Student: The target is an oxidoreductase molybdopterin-binding domain protein from an unclassified Bacteriovorax.

Target sequence: MKGIFTILLALVFISNANARVPRQKIHLVGNYDKSIKSSFKVDFLNKYKLKKIKIRDPYQDNNFYEFEGLSLADIFNYFGPKAKSLDVVAINLYKINFKRNHPRAKKTFFVFKENGKFINVDKMGPMRIVRDYQGIIKDTDLALEGVEWVWMIKELRFE

Starting antibody Fv, with heavy (HC) and light (LC) chains each numbered sequentially: VH: QVKLVESGGGVVQPGRSLRLSCEASGFTFRIYNDHWVRQAPGKGLEWVAVIARGTSETYYADSVKGRFTISRDNSKNTVFMQMDSLRAEDTAVYYCHRLYISPRKFDFYWGQGTLVTVSS VL: DIQMTQSPSTLSASVGDRVTITCRASQFISSFLAWYQQKPGKAPKLLIYKASTLESGVPSRFSGSGSETHFTLTISSLQPDDVATYYCQEYLILPHTFGQGTKVEIK

Computed backbone of the complex, before any changes:
Amino acid sequence: MKGIFTILLALVFISNANARVPRQKIHLVGNYDKSIKSSFKVDFLNKYKLKKIKIRDPYQDNNFYEFEGLSLADIFNYFGPKAKSLDVVAINLYKINFKRNHPRAKKTFFVFKENGKFINVDKMGPMRIVRDYQGIIKDTDLALEGVEWVWMIKELRFE
Amino acid sequence: QVKLVESGGGVVQPGRSLRLSCEASGFTFRIYNDHWVRQAPGKGLEWVAVIARGTSETYYADSVKGRFTISRDNSKNTVFMQMDSLRAEDTAVYYCHRLYISPRKFDFYWGQGTLVTVSS
Amino acid sequence: DIQMTQSPSTLSASVGDRVTITCRASQFISSFLAWYQQKPGKAPKLLIYKASTLESGVPSRFSGSGSETHFTLTISSLQPDDVATYYCQEYLILPHTFGQGTKVEIK
Repeated sequence: MKGIFTILLALVFISNANARVPRQKIHLVGNYDKSIKSSFKVDFLNKYKLKKIKIRDPYQDNNFYEFEGLSLADIFNYFGPKAKSLDVVAINLYKINFKRNHPRAKKTFFVFKENGKFINVDKMGPMRIVRDYQGIIKDTDLALEGVEWVWMIKELRFE
Repeated sequence: QVKLVESGGGVVQPGRSLRLSCEASGFTFRIYNDHWVRQAPGKGLEWVAVIARGTSETYYADSVKGRFTISRDNSKNTVFMQMDSLRAEDTAVYYCHRLYISPRKFDFYWGQGTLVTVSS
Repeated sequence: DIQMTQSPSTLSASVGDRVTITCRASQFISSFLAWYQQKPGKAPKLLIYKASTLESGVPSRFSGSGSETHFTLTISSLQPDDVATYYCQEYLILPHTFGQGTKVEIK
């Protein structure tokens, strides 16, 4: 009995460590669906139909990563069904605005897993924007092409 | 060659104004958060203000709110700090500090500092 | 705001001694902690970022450790050139707060 309890405790710790949800919350502000709680940890997103996408990350040496999350279109439809625009706000105050009719709304993704693991703060989580992008983005092009790649998202402001 | 150079420091009387500039050179491809950090004589480092990359949102230490204004002119690669209603306790060396953080890159840059002395 | 508590305030040691400086954050900052060295009349010099990553050109006798809220800077064998004031800084949450500093002296 004591040995079984010790093994069970070790398995619980290992499971929690491997599946650890980032502590930081995402906050919903403004014209969002008020039936949804105003803040959540990213595991809350598992209740939605998620997308898995293989994307070359120009900020990680142009290597491929499999990301999991929601498209910008999904973000509007699930959280801000009456909103016409969205401010995405990072912890460091970086902010970018998207209109609902953004031409790449189905190809811009709010991701919270990378290669099957939650993205912790050390990797610019708990949520990041990635874009499906063809080819290699040169460093000289990142100032323009990278503007929508928001990291360490803390708030979604619907308007 | 990456460089930050502050200017605009000097001696002023209490209640007067100064405008600091920080000119950046050798930086390409990245939009940085730009900070001011100050150090009073014989004291530690004190964070003062930031202007964020992208939307240029600003944030200030409580000690300077309403008196100091950080701004940026990207066409001149220059960050400014307008310092109004200066007080004796604002006497310090003011450093420009540029920061870039990404999943794989952490870039920290400091200028040499410019001295502001507020005395009658 | 995050408070960064640094200890000791002053440290005296002999050449060759192992020196340890600690920094405690009042809130979780992951590994977003930098260590600086500052000599009189000079700008701060980055030694370590991301809690434990040594900046290029910094002697290997410097090392950093810790995460979350408790961090250390270690000088494995103190040298005369290491006489300076050392600062920690968190850079996760604005405002990016500094510790109050540790002055390191040779006996």

Tutor: All the structures and effects here come from computation, and none from experiment.

Student: What does HC S102Y do?

Tutor: It is predicted to be harmful. In CDR-H3, the small serine rests against target W151, whereas the tyrosine version cannot be placed reliably on the target. There may be too little room for a ring.

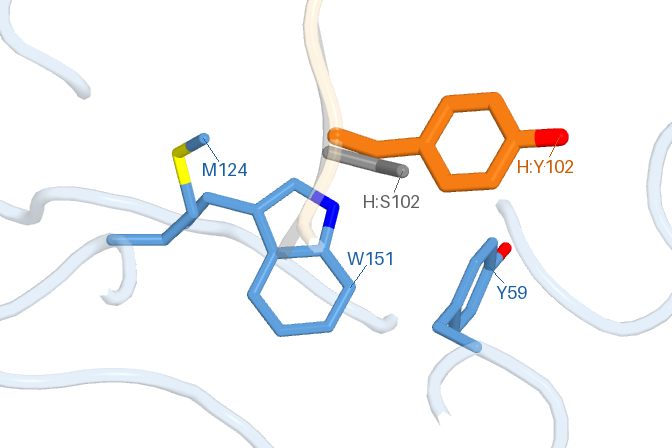
HC S102Y, with the old side chain in gray, the new one in orange and target Y59, M124 and W151 in blue. Only one of the repeated predictions is pictured each time, with dashes for its possible hydrogen bonds; a bond that most other predictions lack is treated as absent in the text.

Student: And LC F32I, in CDR-L1?

Tutor: This candidate is predicted to bind worse than the starting design. Phenylalanine lies across target V121, D122, M124 and M152, and with isoleucine the binding arrangement becomes uncertain. Both are hydrophobic, so the broad, flat shape of the ring probably matters.

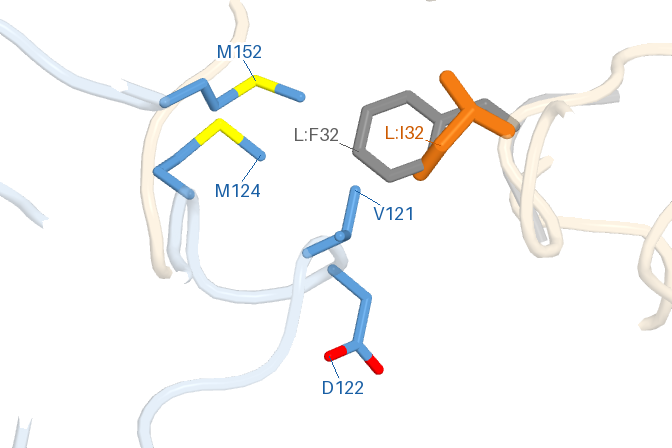
LC F32I beside target V121, D122, M124 and M152.

Student: What about HC Y100T/F106S with LC F32K?

Tutor: Together they are expected to reduce affinity sharply. Originally HC Y100 grazes target Y59 and W151, HC F106 meets target M124, and LC F32 covers the patch around that methionine. No dependable complex emerges after the swaps. Replacing aromatic rings with polar groups plausibly removes hydrophobic contact, but no single swap can be blamed.

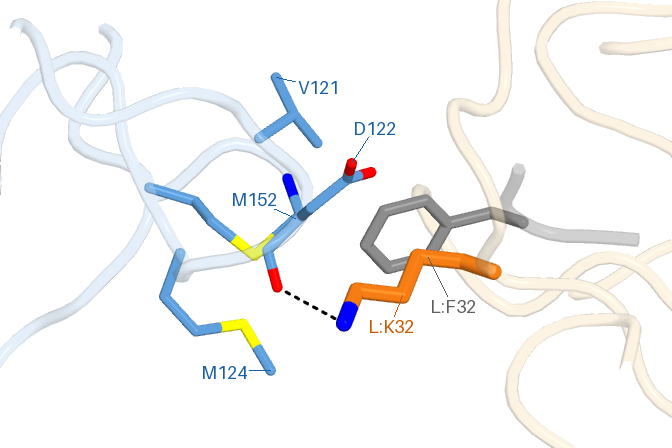
LC F32K with target V121, D122, M124 and M152.

Student: How does HC F29S fare?

Tutor: It is predicted to be tolerated, with no gain, and is not kept. This CDR-H1 phenylalanine leans on target D139 and T140, while serine only brushes target A143. Meanwhile HC Y100 settles against target W151, which may offset the loss.

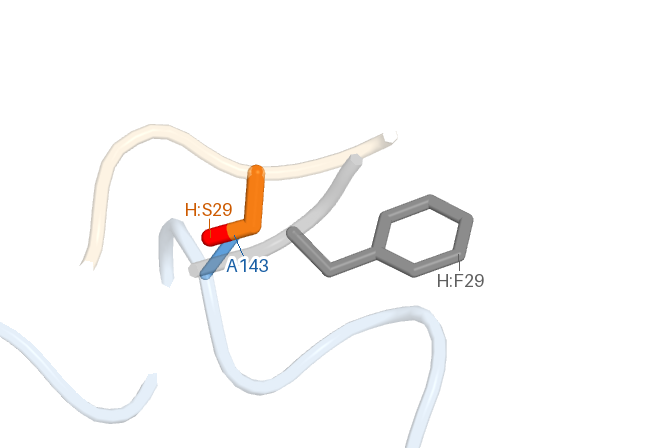
HC F29S near target A143, with the old binder overlaid on the new pose.

Student: What happens with LC L92K?

Tutor: The swap is predicted to be very damaging. The CDR-L3 leucine sits against target V121, and the lysine candidate finds no convincing fit. A charge is probably costly beside that nonpolar side chain.

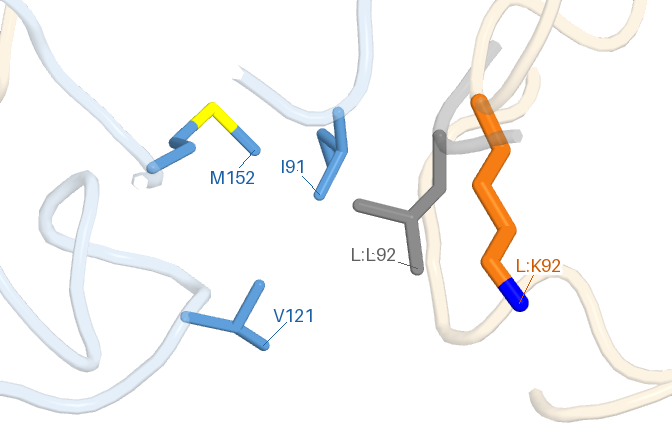
LC L92K beside target I91, V121 and M152.

Student: And HC S102F?

Tutor: Much worse binding is predicted. Serine's contact with target W151 again gives way to an unreliable complex. Since phenylalanine and tyrosine both do poorly, ring bulk is a likelier cause than tyrosine's hydroxyl.

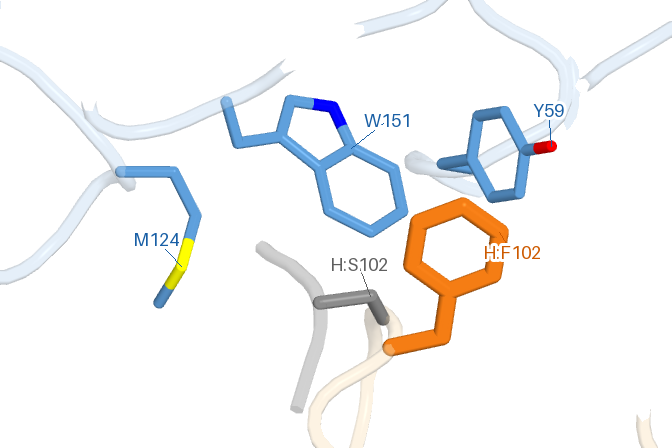
HC S102F overlaid on the earlier design's pose, with target Y59, M124 and W151.

Student: What does HC G54N change in CDR-H2?

Tutor: It is predicted to be harmless, leaving affinity about level. Glycine hardly reaches target Y94, while asparagine supplies a side chain that lies against it. The added contact brings no clear benefit, so the starting sequence remains the best design so far.

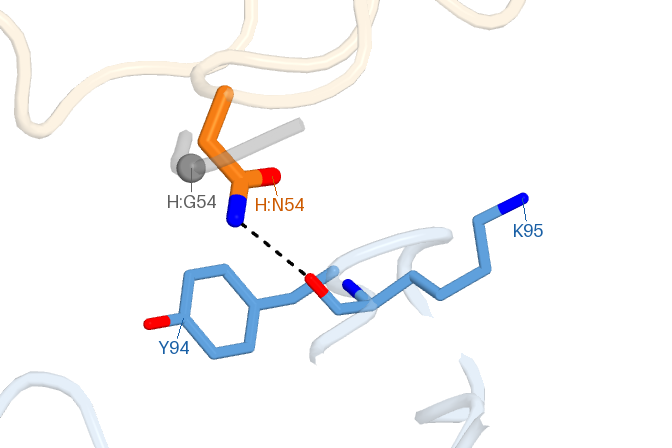
HC G54N next to target Y94 and K95.

Student: How about HC P103D?

Tutor: That is expected to reduce affinity greatly. This CDR-H3 proline nestles among target Y59, Q60, M124 and W151, and with aspartate no trustworthy arrangement appears. Proline restrains a loop and offers a nonpolar ring, so the swap may both loosen the loop and bury a charge.

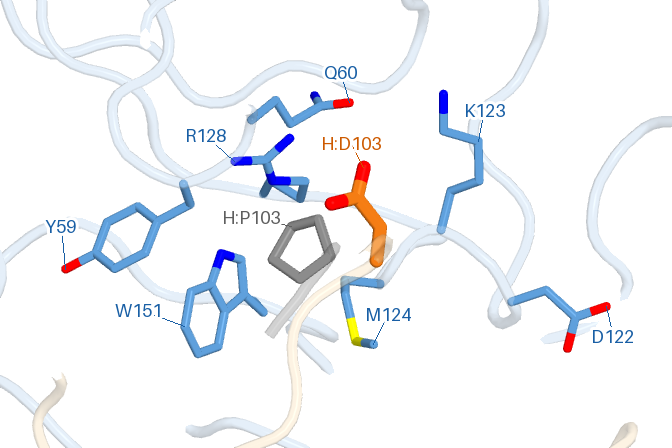
HC P103D amid target residues including Y59, Q60, M124 and W151.

Student: And LC L92I?

Tutor: It is predicted to be harmful, though less so than lysine. Leucine touches target V121, but the isoleucine candidate has no well-defined placement. Hydrophobicity alone seems insufficient, and branching nearer the backbone may spoil the fit.

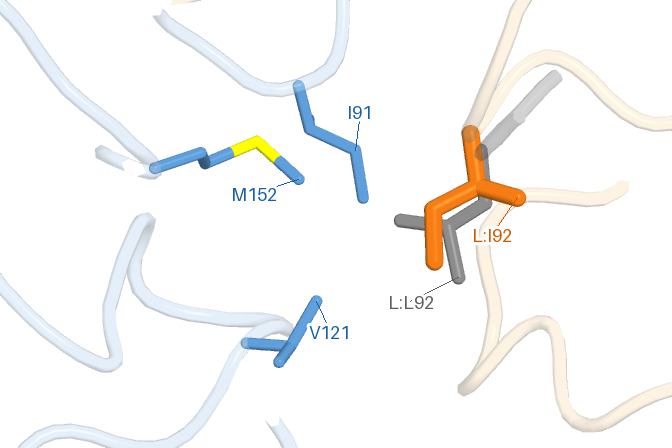
LC L92I with target I91, V121 and M152.

Student: What comes of HC I31R, in CDR-H1?

Tutor: It is expected to enhance affinity, and this becomes the best design so far. Isoleucine merely skims target A143. Arginine extends along target Y94 and W151 and hydrogen-bonds to the backbone of target W149. Its length and flat, charged tip probably suit a site offering both aromatic rings and backbone carbonyls.

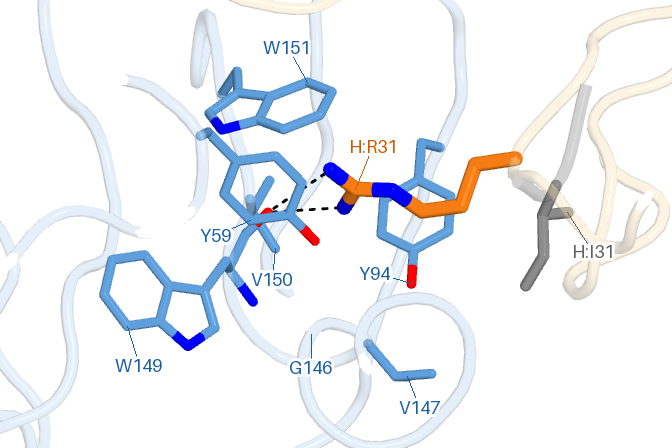
HC I31R among target residues including Y94, W149 and W151.

Student: With that arginine in place, what does HC I101M do?

Tutor: The swap is predicted to be advantageous and is carried forward too. In CDR-H3, isoleucine contacts target M124, whereas methionine only grazes target W151. Elsewhere, LC K50 gains a hydrogen bond to the backbone of target D122. The local contacts do not explain the gain, though a flexible, unbranched side chain might let the antibody settle differently.

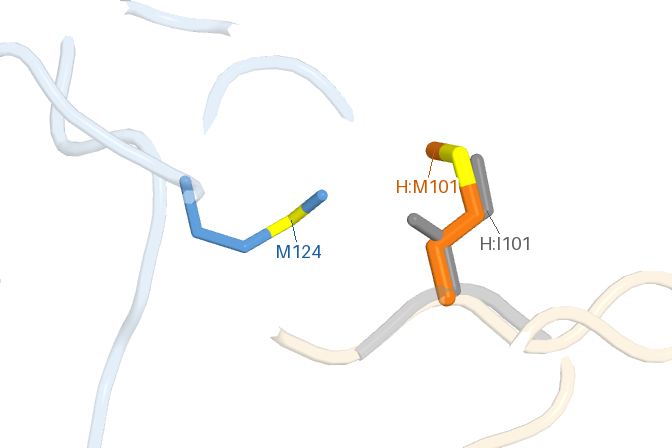
HC I101M beside target M124.

Student: What if HC R104I is added?

Tutor: This candidate is predicted to bind far worse. In the best design so far, this CDR-H3 arginine lies along target Q60, forms a salt bridge with target D61 and hydrogen-bonds to target Y65. Isoleucine still touches Q60 and D61 but can make neither polar bond, which is probably the main cost. HC R31 gains a bond to the backbone of target G146, but HC N33 loses its bond to target N92, and HC A52 and E57 come away from target L93.

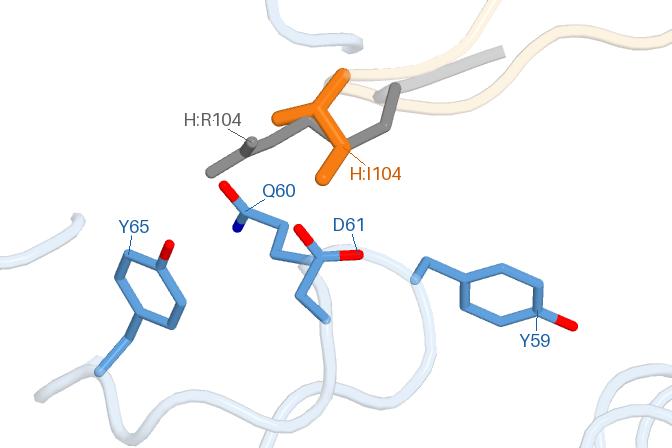
HC R104I with target Y59, Q60, D61 and Y65.

Student: How does HC G54N/K105R with LC F32Y turn out?

Tutor: The combination is predicted to be helpful and becomes the best design so far. LC Y32 keeps a ring against target V121, D122 and M152, gives up target M124, and adds hydrogen bonds to the backbone of V121 and D122. HC N54 meets target Y94, where glycine has no steady contact, while neither lysine nor arginine at HC 105 consistently reaches the target. Further bonds to the target's backbone run from HC R31 to G146 and V147, and from LC S30 to D122. Tyrosine's hydroxyl is an appealing explanation, but that swap is never seen alone, so the credit stays with the set.

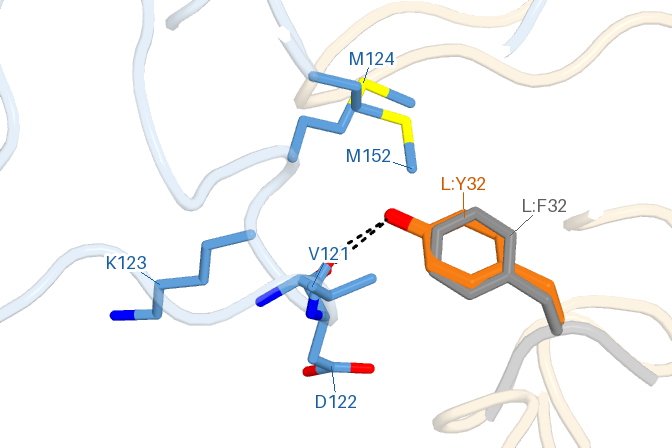
LC F32Y beside target V121, D122, K123, M124 and M152.

Student: From there, what about HC N33D?

Tutor: Predicted affinity is essentially unchanged, and the swap is left out. The CDR-H1 asparagine hydrogen-bonds to the backbone of target N92, a residue that aspartate scarcely reaches. HC R31 loses its hold on target Y94 and G146 but meets target A143, while HC R53 and N54 make new interactions with Y94. These shifts may roughly cancel.

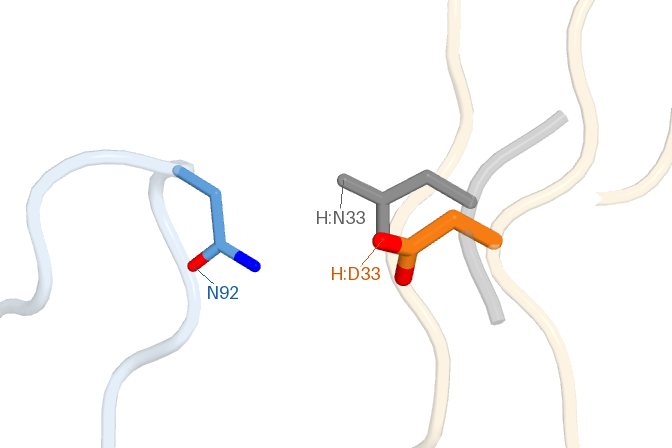
HC N33D next to target N92.

Student: And HC R31G/Y100R with LC L92K?

Tutor: That set is predicted to be severely damaging. It removes the HC R31 side chain with its network around target Y94 and W151, the HC Y100 ring near target Y59 and W151, and the LC leucine against target I91 and V121. No credible complex remains. LC L92K is already very harmful alone in the earlier prediction, so the cost of the other swaps is unknown.

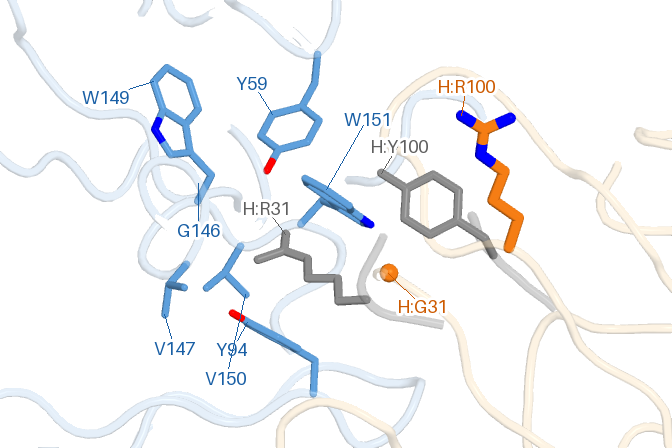
HC R31G/Y100R overlaid on the earlier design's pose, with target residues including Y59, Y94, W149 and W151.

Student: What does HC N33E do?

Tutor: It is predicted to be tolerated, without displacing the best design so far. Glutamate replaces asparagine's bond to the backbone of target N92 with close contact and a different hydrogen bond to that residue. HC R31 loses its bond to target G146. Position HC 33 appears to accept several polar side chains.

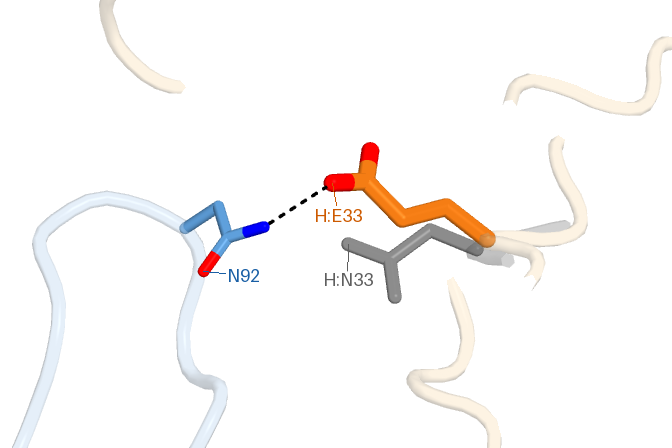
HC N33E beside target N92.

Student: How about HC R31W/T58S/P103Y?

Tutor: A large drop in affinity is expected. Beforehand, HC R31 bonds to target Y94 and nearby backbone, HC T58 in CDR-H2 lightly touches target L93, and HC P103 fits among target Y59, Q60, M124 and W151. Afterward the antibody's placement is unresolved. Tryptophan probably cannot reproduce arginine's bonds, and tyrosine may crowd the proline's site, but the effects cannot be separated.

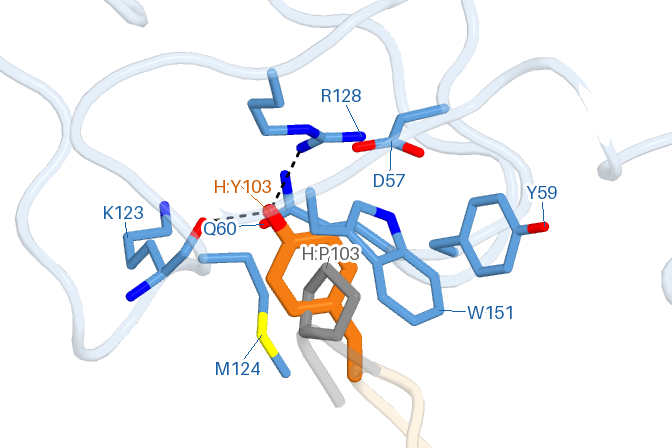
HC P103Y amid target residues including Y59, Q60, M124 and W151.

Student: Which design is best overall?

Tutor: The one carrying HC I31R/G54N/I101M/K105R and LC F32Y, which is predicted to bind far better than the start, with a confidently modelled interface.

Its sequence is: VH: QVKLVESGGGVVQPGRSLRLSCEASGFTFRRYNDHWVRQAPGKGLEWVAVIARNTSETYYADSVKGRFTISRDNSKNTVFMQMDSLRAEDTAVYYCHRLYMSPRRFDFYWGQGTLVTVSS VL: DIQMTQSPSTLSASVGDRVTITCRASQFISSYLAWYQQKPGKAPKLLIYKASTLESGVPSRFSGSGSETHFTLTISSLQPDDVATYYCQEYLILPHTFGQGTKVEIK

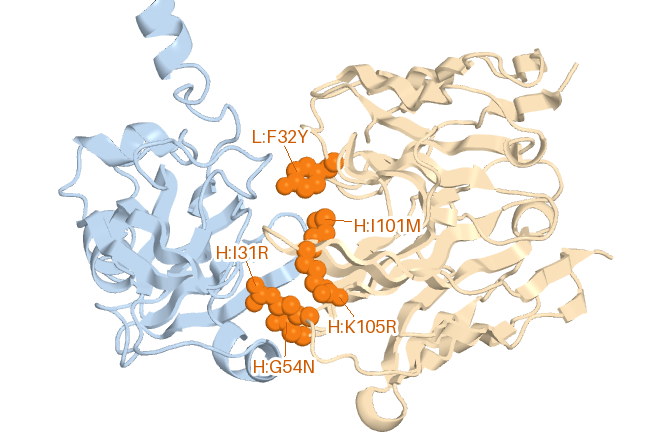
The whole final complex, with the target in pale blue, the binder in pale orange and side chains that differ from the start as orange spheres.

Student: So what does this target want from a binder?

Tutor: The predictions favor a snug nonpolar fit supported by hydrogen bonds, often to the target's backbone. In the heavy chain, that means arginine at 31 reaching target Y94, W151 and nearby backbone, a small serine at 102 and proline at 103 against W151, and arginine at 104 pairing with target D61 and Y65. Methionine is preferred to isoleucine at HC 101, for unclear reasons. In the light chain, they favor leucine at 92 against target I91 and V121, and an aromatic ring at 32 over target V121, D122 and M152, with tyrosine in the best combination.

HC 29, 33 and 54 appear more forgiving. The predictions argue against rings at HC 102, aspartate at HC 103, isoleucine at HC 104 or LC 32, and either lysine or isoleucine at LC 92.